Substitutions in a minibinder against ribonuclease VapC

A phenylalanine sits among nonpolar side chains on a largely helical face of the bacterial ribonuclease VapC, a site that also includes several lysines and arginines. VapC is our target, and the binder is a 92-residue miniprotein. Every structure and every change in binding described here is a computational prediction, not an experimental observation.

Target sequence: MKYLLDTCTVSDFVKGQPGVMARIKALSPRQIVVSALTRMEIDYGLALNSERARKLTPVLDAFFSVVSTVPFDEADARATAAIRAALKSKGQPIGAYDAVIAGTAVARGLIVVTSNVGEFHRVSGLQVENWR

Starting binder: MDERLERFLLERFRRDPSLQRKVRRSFRRARRYERRGGGDSGEDAALLYVLEMVASPYWKREDGRYVIDYERFDEDPRLMARVAAIWEAAVR

Predicted complex (target, then binder):
Amino acid sequence: MKYLLDTCTVSDFVKGQPGVMARIKALSPRQIVVSALTRMEIDYGLALNSERARKLTPVLDAFFSVVSTVPFDEADARATAAIRAALKSKGQPIGAYDAVIAGTAVARGLIVVTSNVGEFHRVSGLQVENWR
Amino acid sequence: MDERLERFLLERFRRDPSLQRKVRRSFRRARRYERRGGGDSGEDAALLYVLEMVASPYWKREDGRYVIDYERFDEDPRLMARVAAIWEAAVR
Repeated sequence: MKYLLDTCTVSDFVKGQPGVMARIKALSPRQIVVSALTRMEIDYGLALNSERARKLTPVLDAFFSVVSTVPFDEADARATAAIRAALKSKGQPIGAYDAVIAGTAVARGLIVVTSNVGEFHRVSGLQVENWR
Repeated sequence: MDERLERFLLERFRRDPSLQRKVRRSFRRARRYERRGGGDSGEDAALLYVLEMVASPYWKREDGRYVIDYERFDEDPRLMARVAAIWEAAVR
């Protein structure tokens, strides 16, 4: 069973948020994955603040060396498109980044870990957890 | 918190009193975090746990969970060299 951590959850971890720390400590690093989108969002946030980047890059690089980054491939894209279409037809559209994360999780049988669970609960068949 | 990691870093930096003080401070702050369940020392706790994950790439099952197998902590000197480098870069 593997967990797909979103940007907020990774940020919570490096800040030592107690709930997230406790859950990560209860897992093998092999059970933790991040999406390429989460990697992009983290890299973007570091690019905006050079002092923060200097302090956090060694920690984040080390963390990413022990957990896996999953790519965004054709199967992920198909699942993302299906989710977007289904939710749009119900008048409950989901944000584009959340759709990518949900699609990746559905395509790969992953559990999404996020502190912003509201939109993800709209996705049929998606398991979502909040570790806060 | 693994005491072997603290001892390793103290020995690795045995000729640098400033870094030795920082090692002791990092571990003191992480232990305070563990006692208090959070607080302003959370970044130290996260850093040191990342180092434990790097230093102990082996896991065992305990009570239905995977936990770090600290019995294999010192078996890979290359990992320990990485650990020291990561810690030093983060605390500069």

That phenylalanine is the target's F13. From the binder's third helix, V50 rests against it and against the target's A62 and F63, while M53 meets the target's P29, F63 and V66. The binder's E34 and E43 form salt bridges with the target's K25 and R52, respectively. Each mutant is made from, and compared with, the baseline, meaning the best design so far. All substitutions are in the binder.

For A to F at position 89, predicted binding to the target is much lower. The alanine, in the fifth helix, lies against the target's P58, and with phenylalanine the binder cannot be placed reliably. A spot that suits a methyl group probably lacks room for a ring.

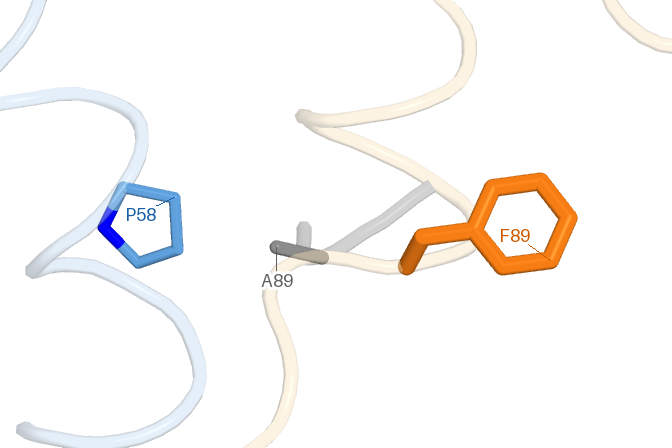
A to F at position 89, overlaid on the baseline pose near the target's P58, with the old side chain gray, the new one orange and target residues blue. These views use one predicted model apiece and draw its polar contacts as dashes; the description keeps to bonds found in a majority of the models.

With R to F at position 65 introduced, the modelled affinity falls sharply. The arginine, on the second strand, touches the target's A26. The mutant has no dependable bound structure, so we can only suspect that a rigid ring is a poor replacement for a flexible, charged chain here.

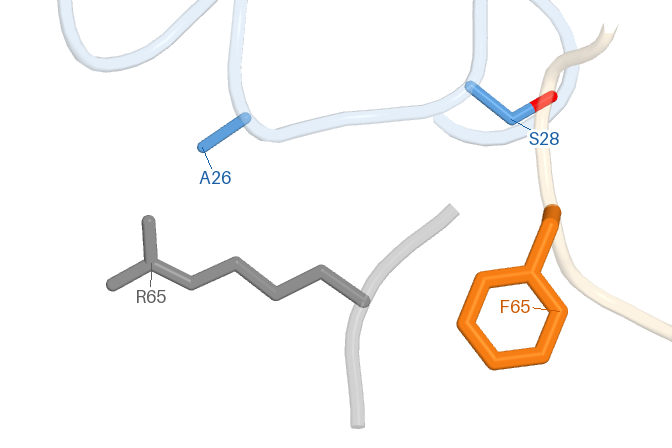
R to F at position 65, overlaid on the baseline pose beside the target's A26 and S28.

The binder is next changed by A to I at position 45, A to V at position 46 and R to F at position 65. What follows is a severe predicted loss of binding. In the baseline, A45 grazes the target's M21 and A46 sits against its V14, but the mutant's placement is uncertain. Since the substitution at 65 is damaging alone, we learn little about the other two.

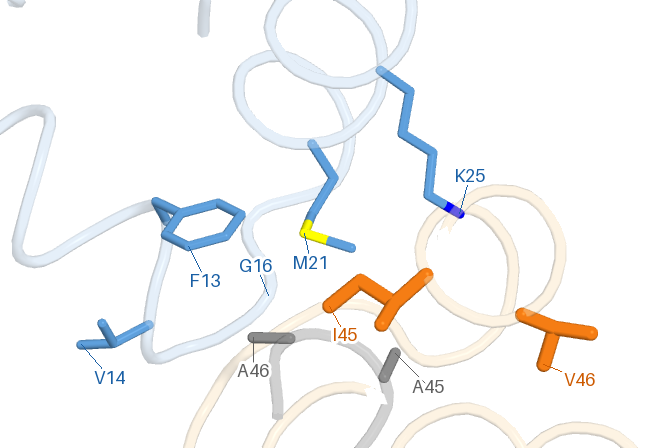
A to V at position 46 and A to I at position 45, overlaid on the baseline pose near the target's F13, V14 and M21.

When E to K at position 6, Y to Q at position 33 and A to V at position 46 enter the baseline, computed binding is greatly weakened. Position 6 has no lasting target contact in either form. The valine reaches the target's F13 and M21 as well as V14, but the glutamine gives up the tyrosine's hydrogen bond to the target's G16 backbone and its packing against G16 and M21. The binder's I86 also leaves the target's P58. Losing the tyrosine may outweigh whatever the valine adds.

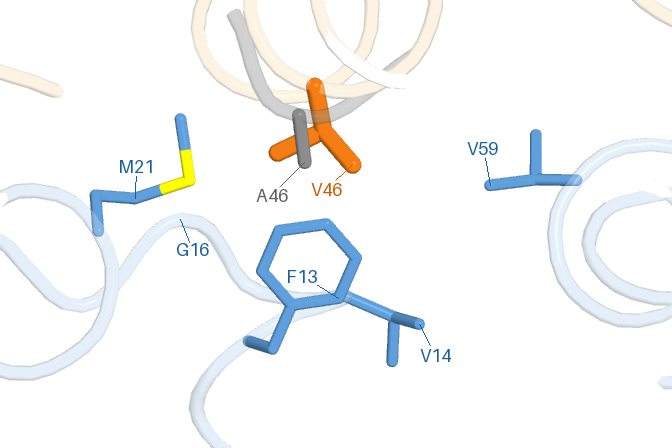
A to V at position 46, with the target's F13, V14 and M21.

For Y to T at position 33, W to E at position 59 and Y to Q at position 66, expected binding is lower. E59 trades the tryptophan's contact with the target's P29 for a hydrogen bond to S28 and a salt bridge to R30. Q66 makes a backbone hydrogen bond with that same serine, where the tyrosine had packed, and the binder's E43 gains a salt bridge to the target's K55. However, position 33 again loses its contacts, as does I86 with the target's P58. New polar bonds must compete with water, and may not repay lost aromatic packing.

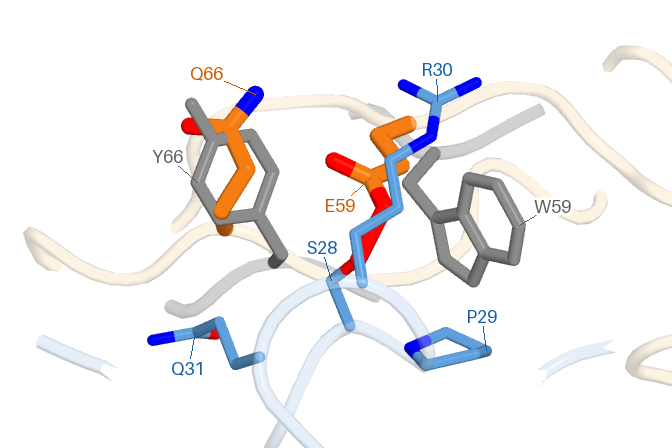
Y to Q at position 66 and W to E at position 59, with the target's S28, P29 and R30.

With F to L at position 27, A to N at position 46 and E to H at position 52 introduced, predicted affinity rises. The asparagine keeps the contact with the target's V14, lies against F13 and hydrogen bonds to the F13 backbone, which alanine's methyl group cannot do. The binder's V50, M53 and S56 pick up the target's V59, I24 and P29, respectively, while its Y33, V50 and I86 let go of M21, F63 and P58. Positions 27 and 52 make no steady contact before or after, and the share of each substitution is unknown. All three pass into the new baseline.

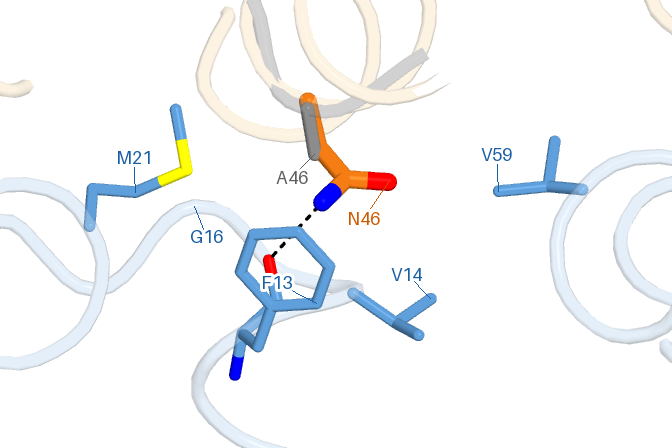
A to N at position 46, with the target's F13, V14 and G16.

The binder is changed by E to R at position 75, with no net effect on modelled binding. Neither side chain engages the target from this loop, which may be why reversing the charge matters so little. The baseline keeps its glutamate.

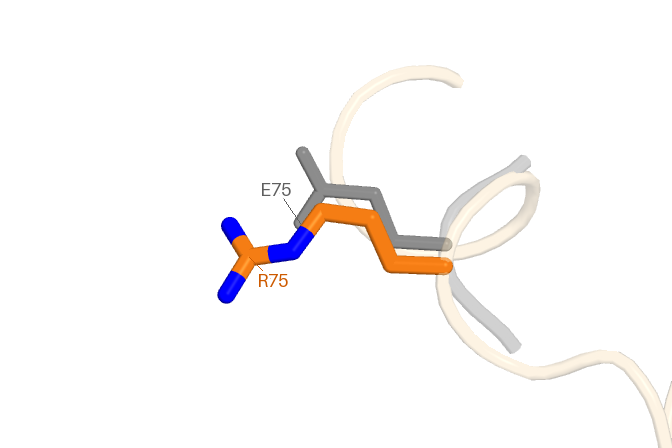
E to R at position 75, with no target residue near enough to draw.

When A to L at position 90 is introduced, predicted binding is much weakened. The alanine only brushes the target's K55, P58 and V59, and the leucine mutant yields no trustworthy complex. A light contact need not mean that there is space to fill.

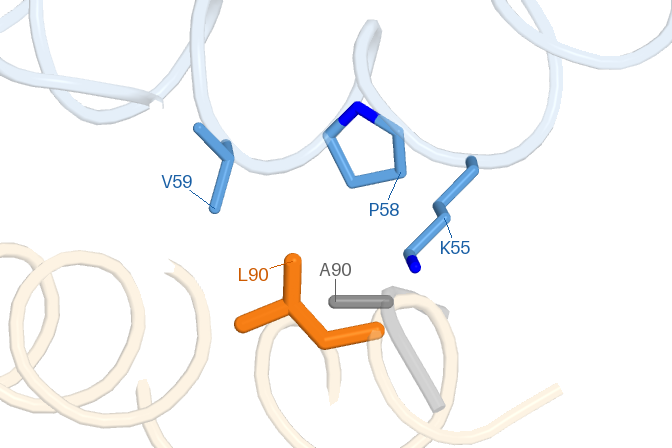
A to L at position 90, with the target's K55, P58 and V59.

For A to V at position 90, computed binding is far lower. Valine makes fuller contact with the target's P58 and V59, and the binder's Y49 now reaches the target's F13. These gains do not explain the loss, though even modest extra bulk might disturb how the fifth helix sits.

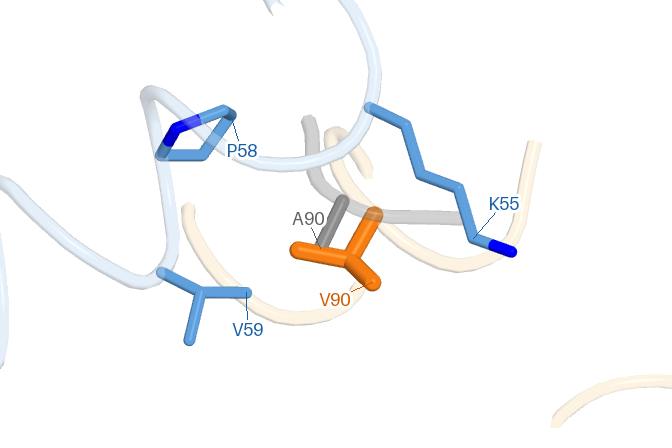
A to V at position 90, with the target's K55, P58 and V59.

With S to T at position 26 introduced, the expected affinity rises. Neither residue holds a contact with the target, so there is no direct explanation at the interface. The added methyl group may help the second helix settle within the binder. T26 joins the baseline.

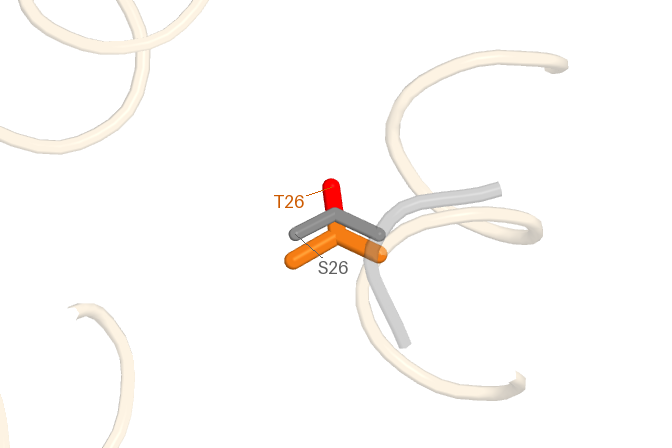
S to T at position 26, with no target residue within drawing range.

The binder is changed by W to F at position 87, and a large drop in predicted binding follows. The tryptophan has no steady target contact, yet without it the binder's placement becomes unreliable. Its larger ring may support the binder's own fold.

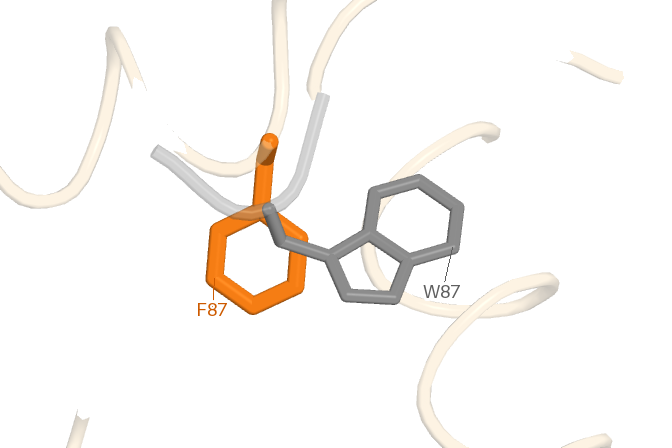
W to F at position 87, with no target residue close enough to show.

When E to S at position 43, Y to A at position 49 and Y to P at position 66 enter the baseline, modelled binding is greatly weakened. In this baseline E43 lies against the target's K15 and forms salt bridges with R52 and K55, whereas serine merely skims V14. A49 adds the target's F13 and M21 to its K25 contact, and P66 meets the target's A26 instead of L27 and S28, which the binder's W59 takes over. The hydrogen bond from N46 moves from the target's F13 to V14. The binder seems to shift, and the lost salt bridges are one plausible cost.

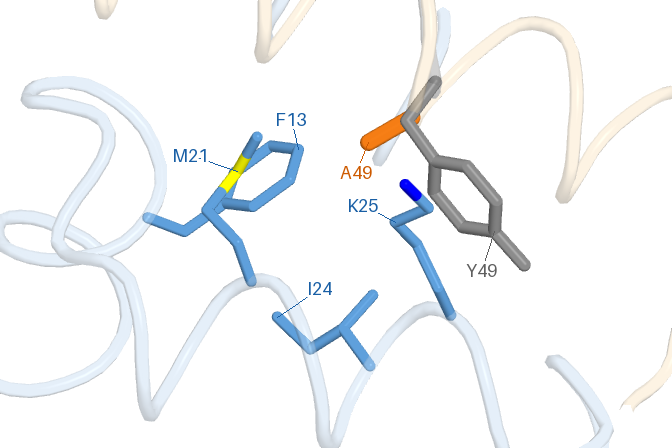
Y to A at position 49, with the target's F13, M21, I24 and K25.

For Y to E at position 33, E to V at position 43 and M to H at position 53, predicted binding is much lower. The mutant cannot be positioned with confidence, but we know what it removes: the tyrosine bonded to the target's G16, the charge paired with its R52 and K55, and the methionine nestled among its I24, P29, F63 and V66. Polar histidine seems ill suited to that greasy patch, though any of the three could be responsible.

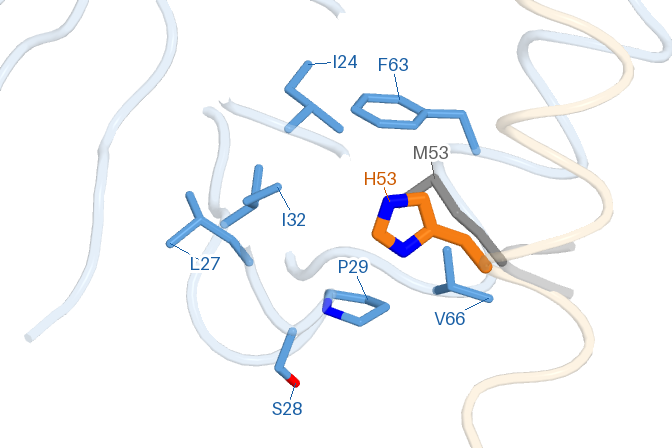
M to H at position 53, with the target's I24, P29, F63 and V66.

With A to L at position 90 introduced, now alongside T26, computed affinity falls steeply. This time the leucine can be seen pressing on the target's P58 and V59. Elsewhere, the binder's Y49 gains the target's I24 and its Y33 stops packing against G16, which suggests that bulk at position 90 is felt across the interface.

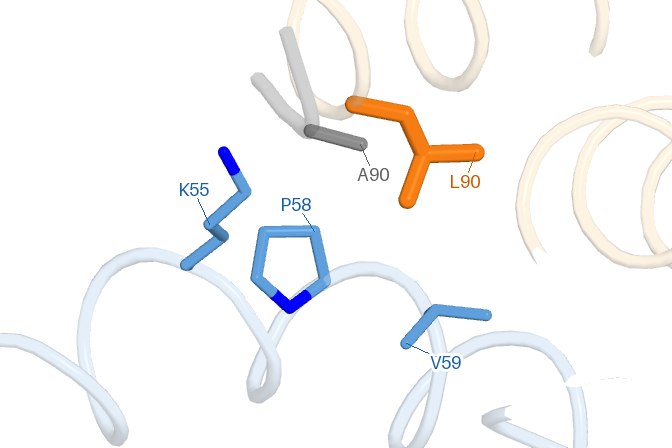
A to L at position 90, beside the target's K55, P58 and V59.

The binder is changed by G to Y at position 38, V to M at position 50 and S to I at position 56. The predicted result is severely impaired binding. In the baseline, G38 grazes the target's P18, V50 fits among its F13, V59, A62 and F63, and S56 touches its P29. All three replacements are larger, so crowding is plausible, but there is no reliable complex in which to check.

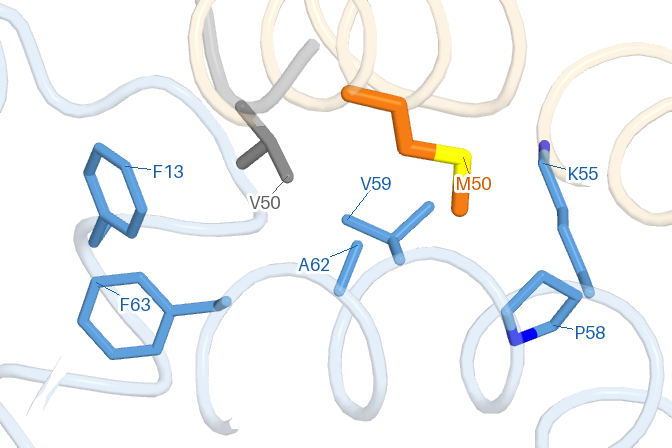
V to M at position 50, overlaid on the baseline pose among the target's F13, V59, A62 and F63.

When Q to L at position 20 is introduced, expected binding is much weakened. Neither residue has a lasting contact with the target, but E34, further along the same binder helix, loses its salt bridge to the target's K25. The effect is presumably indirect, perhaps through a shift of that helix.

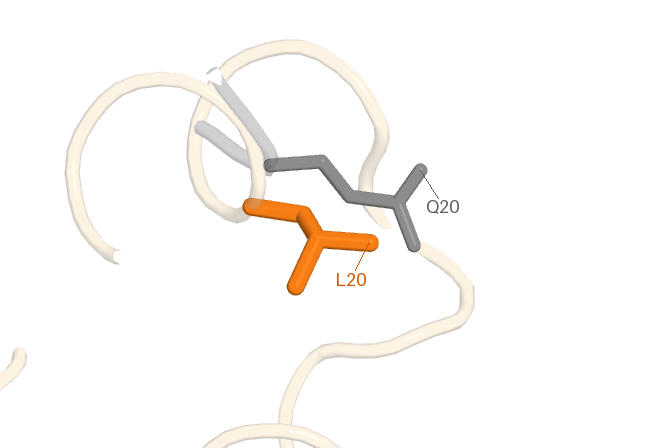
Q to L at position 20, with no target residue near enough to appear.

For E to R at position 43, Y to Q at position 49 and I to K at position 86, modelled binding is far lower. No dependable bound arrangement emerges. Arginine would put a positive charge beside the target's K15, R52 and K55, glutamine removes the ring lying along its K25, and lysine replaces a nonpolar contact with its A62. Charge repulsion is a reasonable suspect, but is not tested alone.

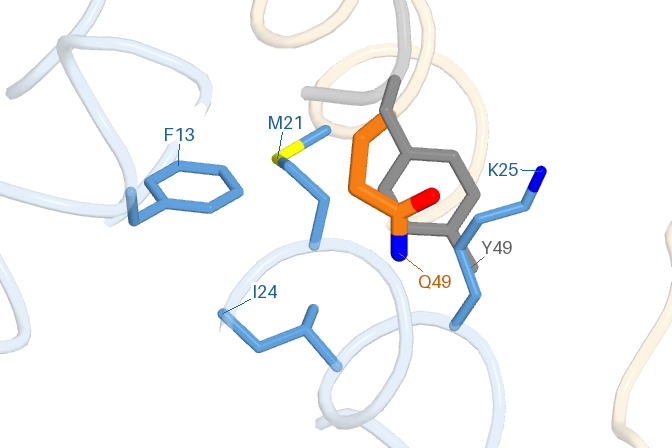
Y to Q at position 49, with the target's F13, M21, I24 and K25.

With A to L at position 45 introduced, predicted affinity falls. Leucine packs against the target's M21, which alanine hardly reaches, and the binder's Y49 joins it there. Meanwhile E43 loses its contact with the target's K15. The added bulk may nudge the third helix out of a better fit, and the baseline keeps alanine.

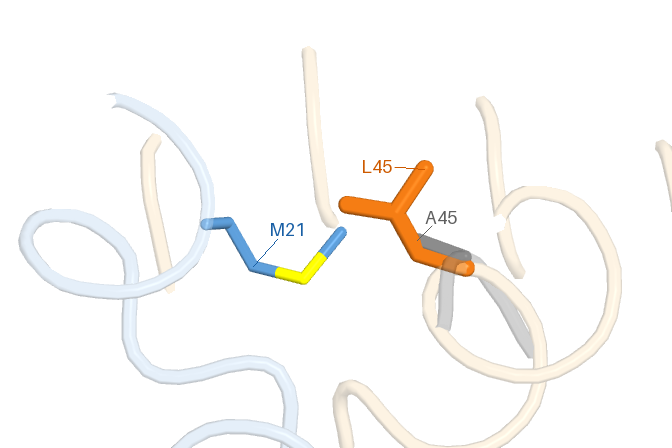
A to L at position 45, with the target's M21.

The best design overall carries S to T at position 26, F to L at position 27, A to N at position 46 and E to H at position 52. It is predicted to bind far better than the starting binder, and its interface is modelled with confidence.

Final binder: MDERLERFLLERFRRDPSLQRKVRRTLRRARRYERRGGGDSGEDANLLYVLHMVASPYWKREDGRYVIDYERFDEDPRLMARVAAIWEAAVR

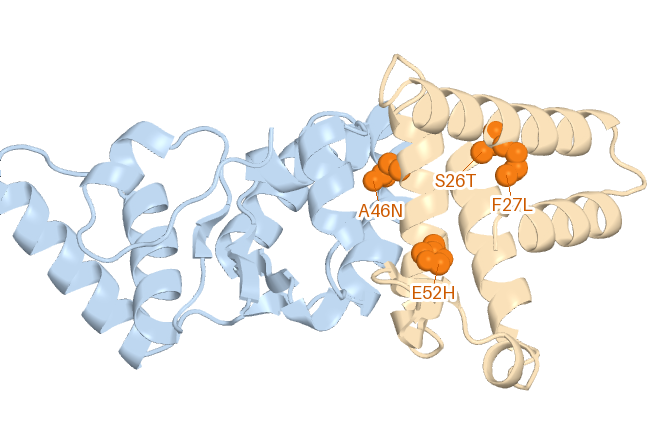
The whole final complex, with the target pale blue, the binder pale orange and side chains that differ from the start as orange spheres.

Against this target, the predictions favor an interface built on the binder's third helix. A compact nonpolar V50 and a flexible nonpolar M53 cover the patch around the target's F13 and F63, a small amide at 46 bonds to the F13 backbone, and an acidic residue at 43 faces the target's R52 and K55. Around this core, the favored design keeps Y33 at the target's G16, E34 and Y49 at its K25, aromatic W59 and Y66 along its L27 to P29 stretch, and R82 and I86 at its S65 and A62.

The predictions disfavor enlarging the binder's alanines at 45, 89 and 90, even when that adds contacts, and disfavor phenylalanine at 65. Mutants that give up Y33 or E43 also fare poorly, although always in company with other substitutions. Away from the contact surface, they favor threonine at 26, glutamine at 20 and tryptophan at 87, probably because these help hold the contacting side chains in place.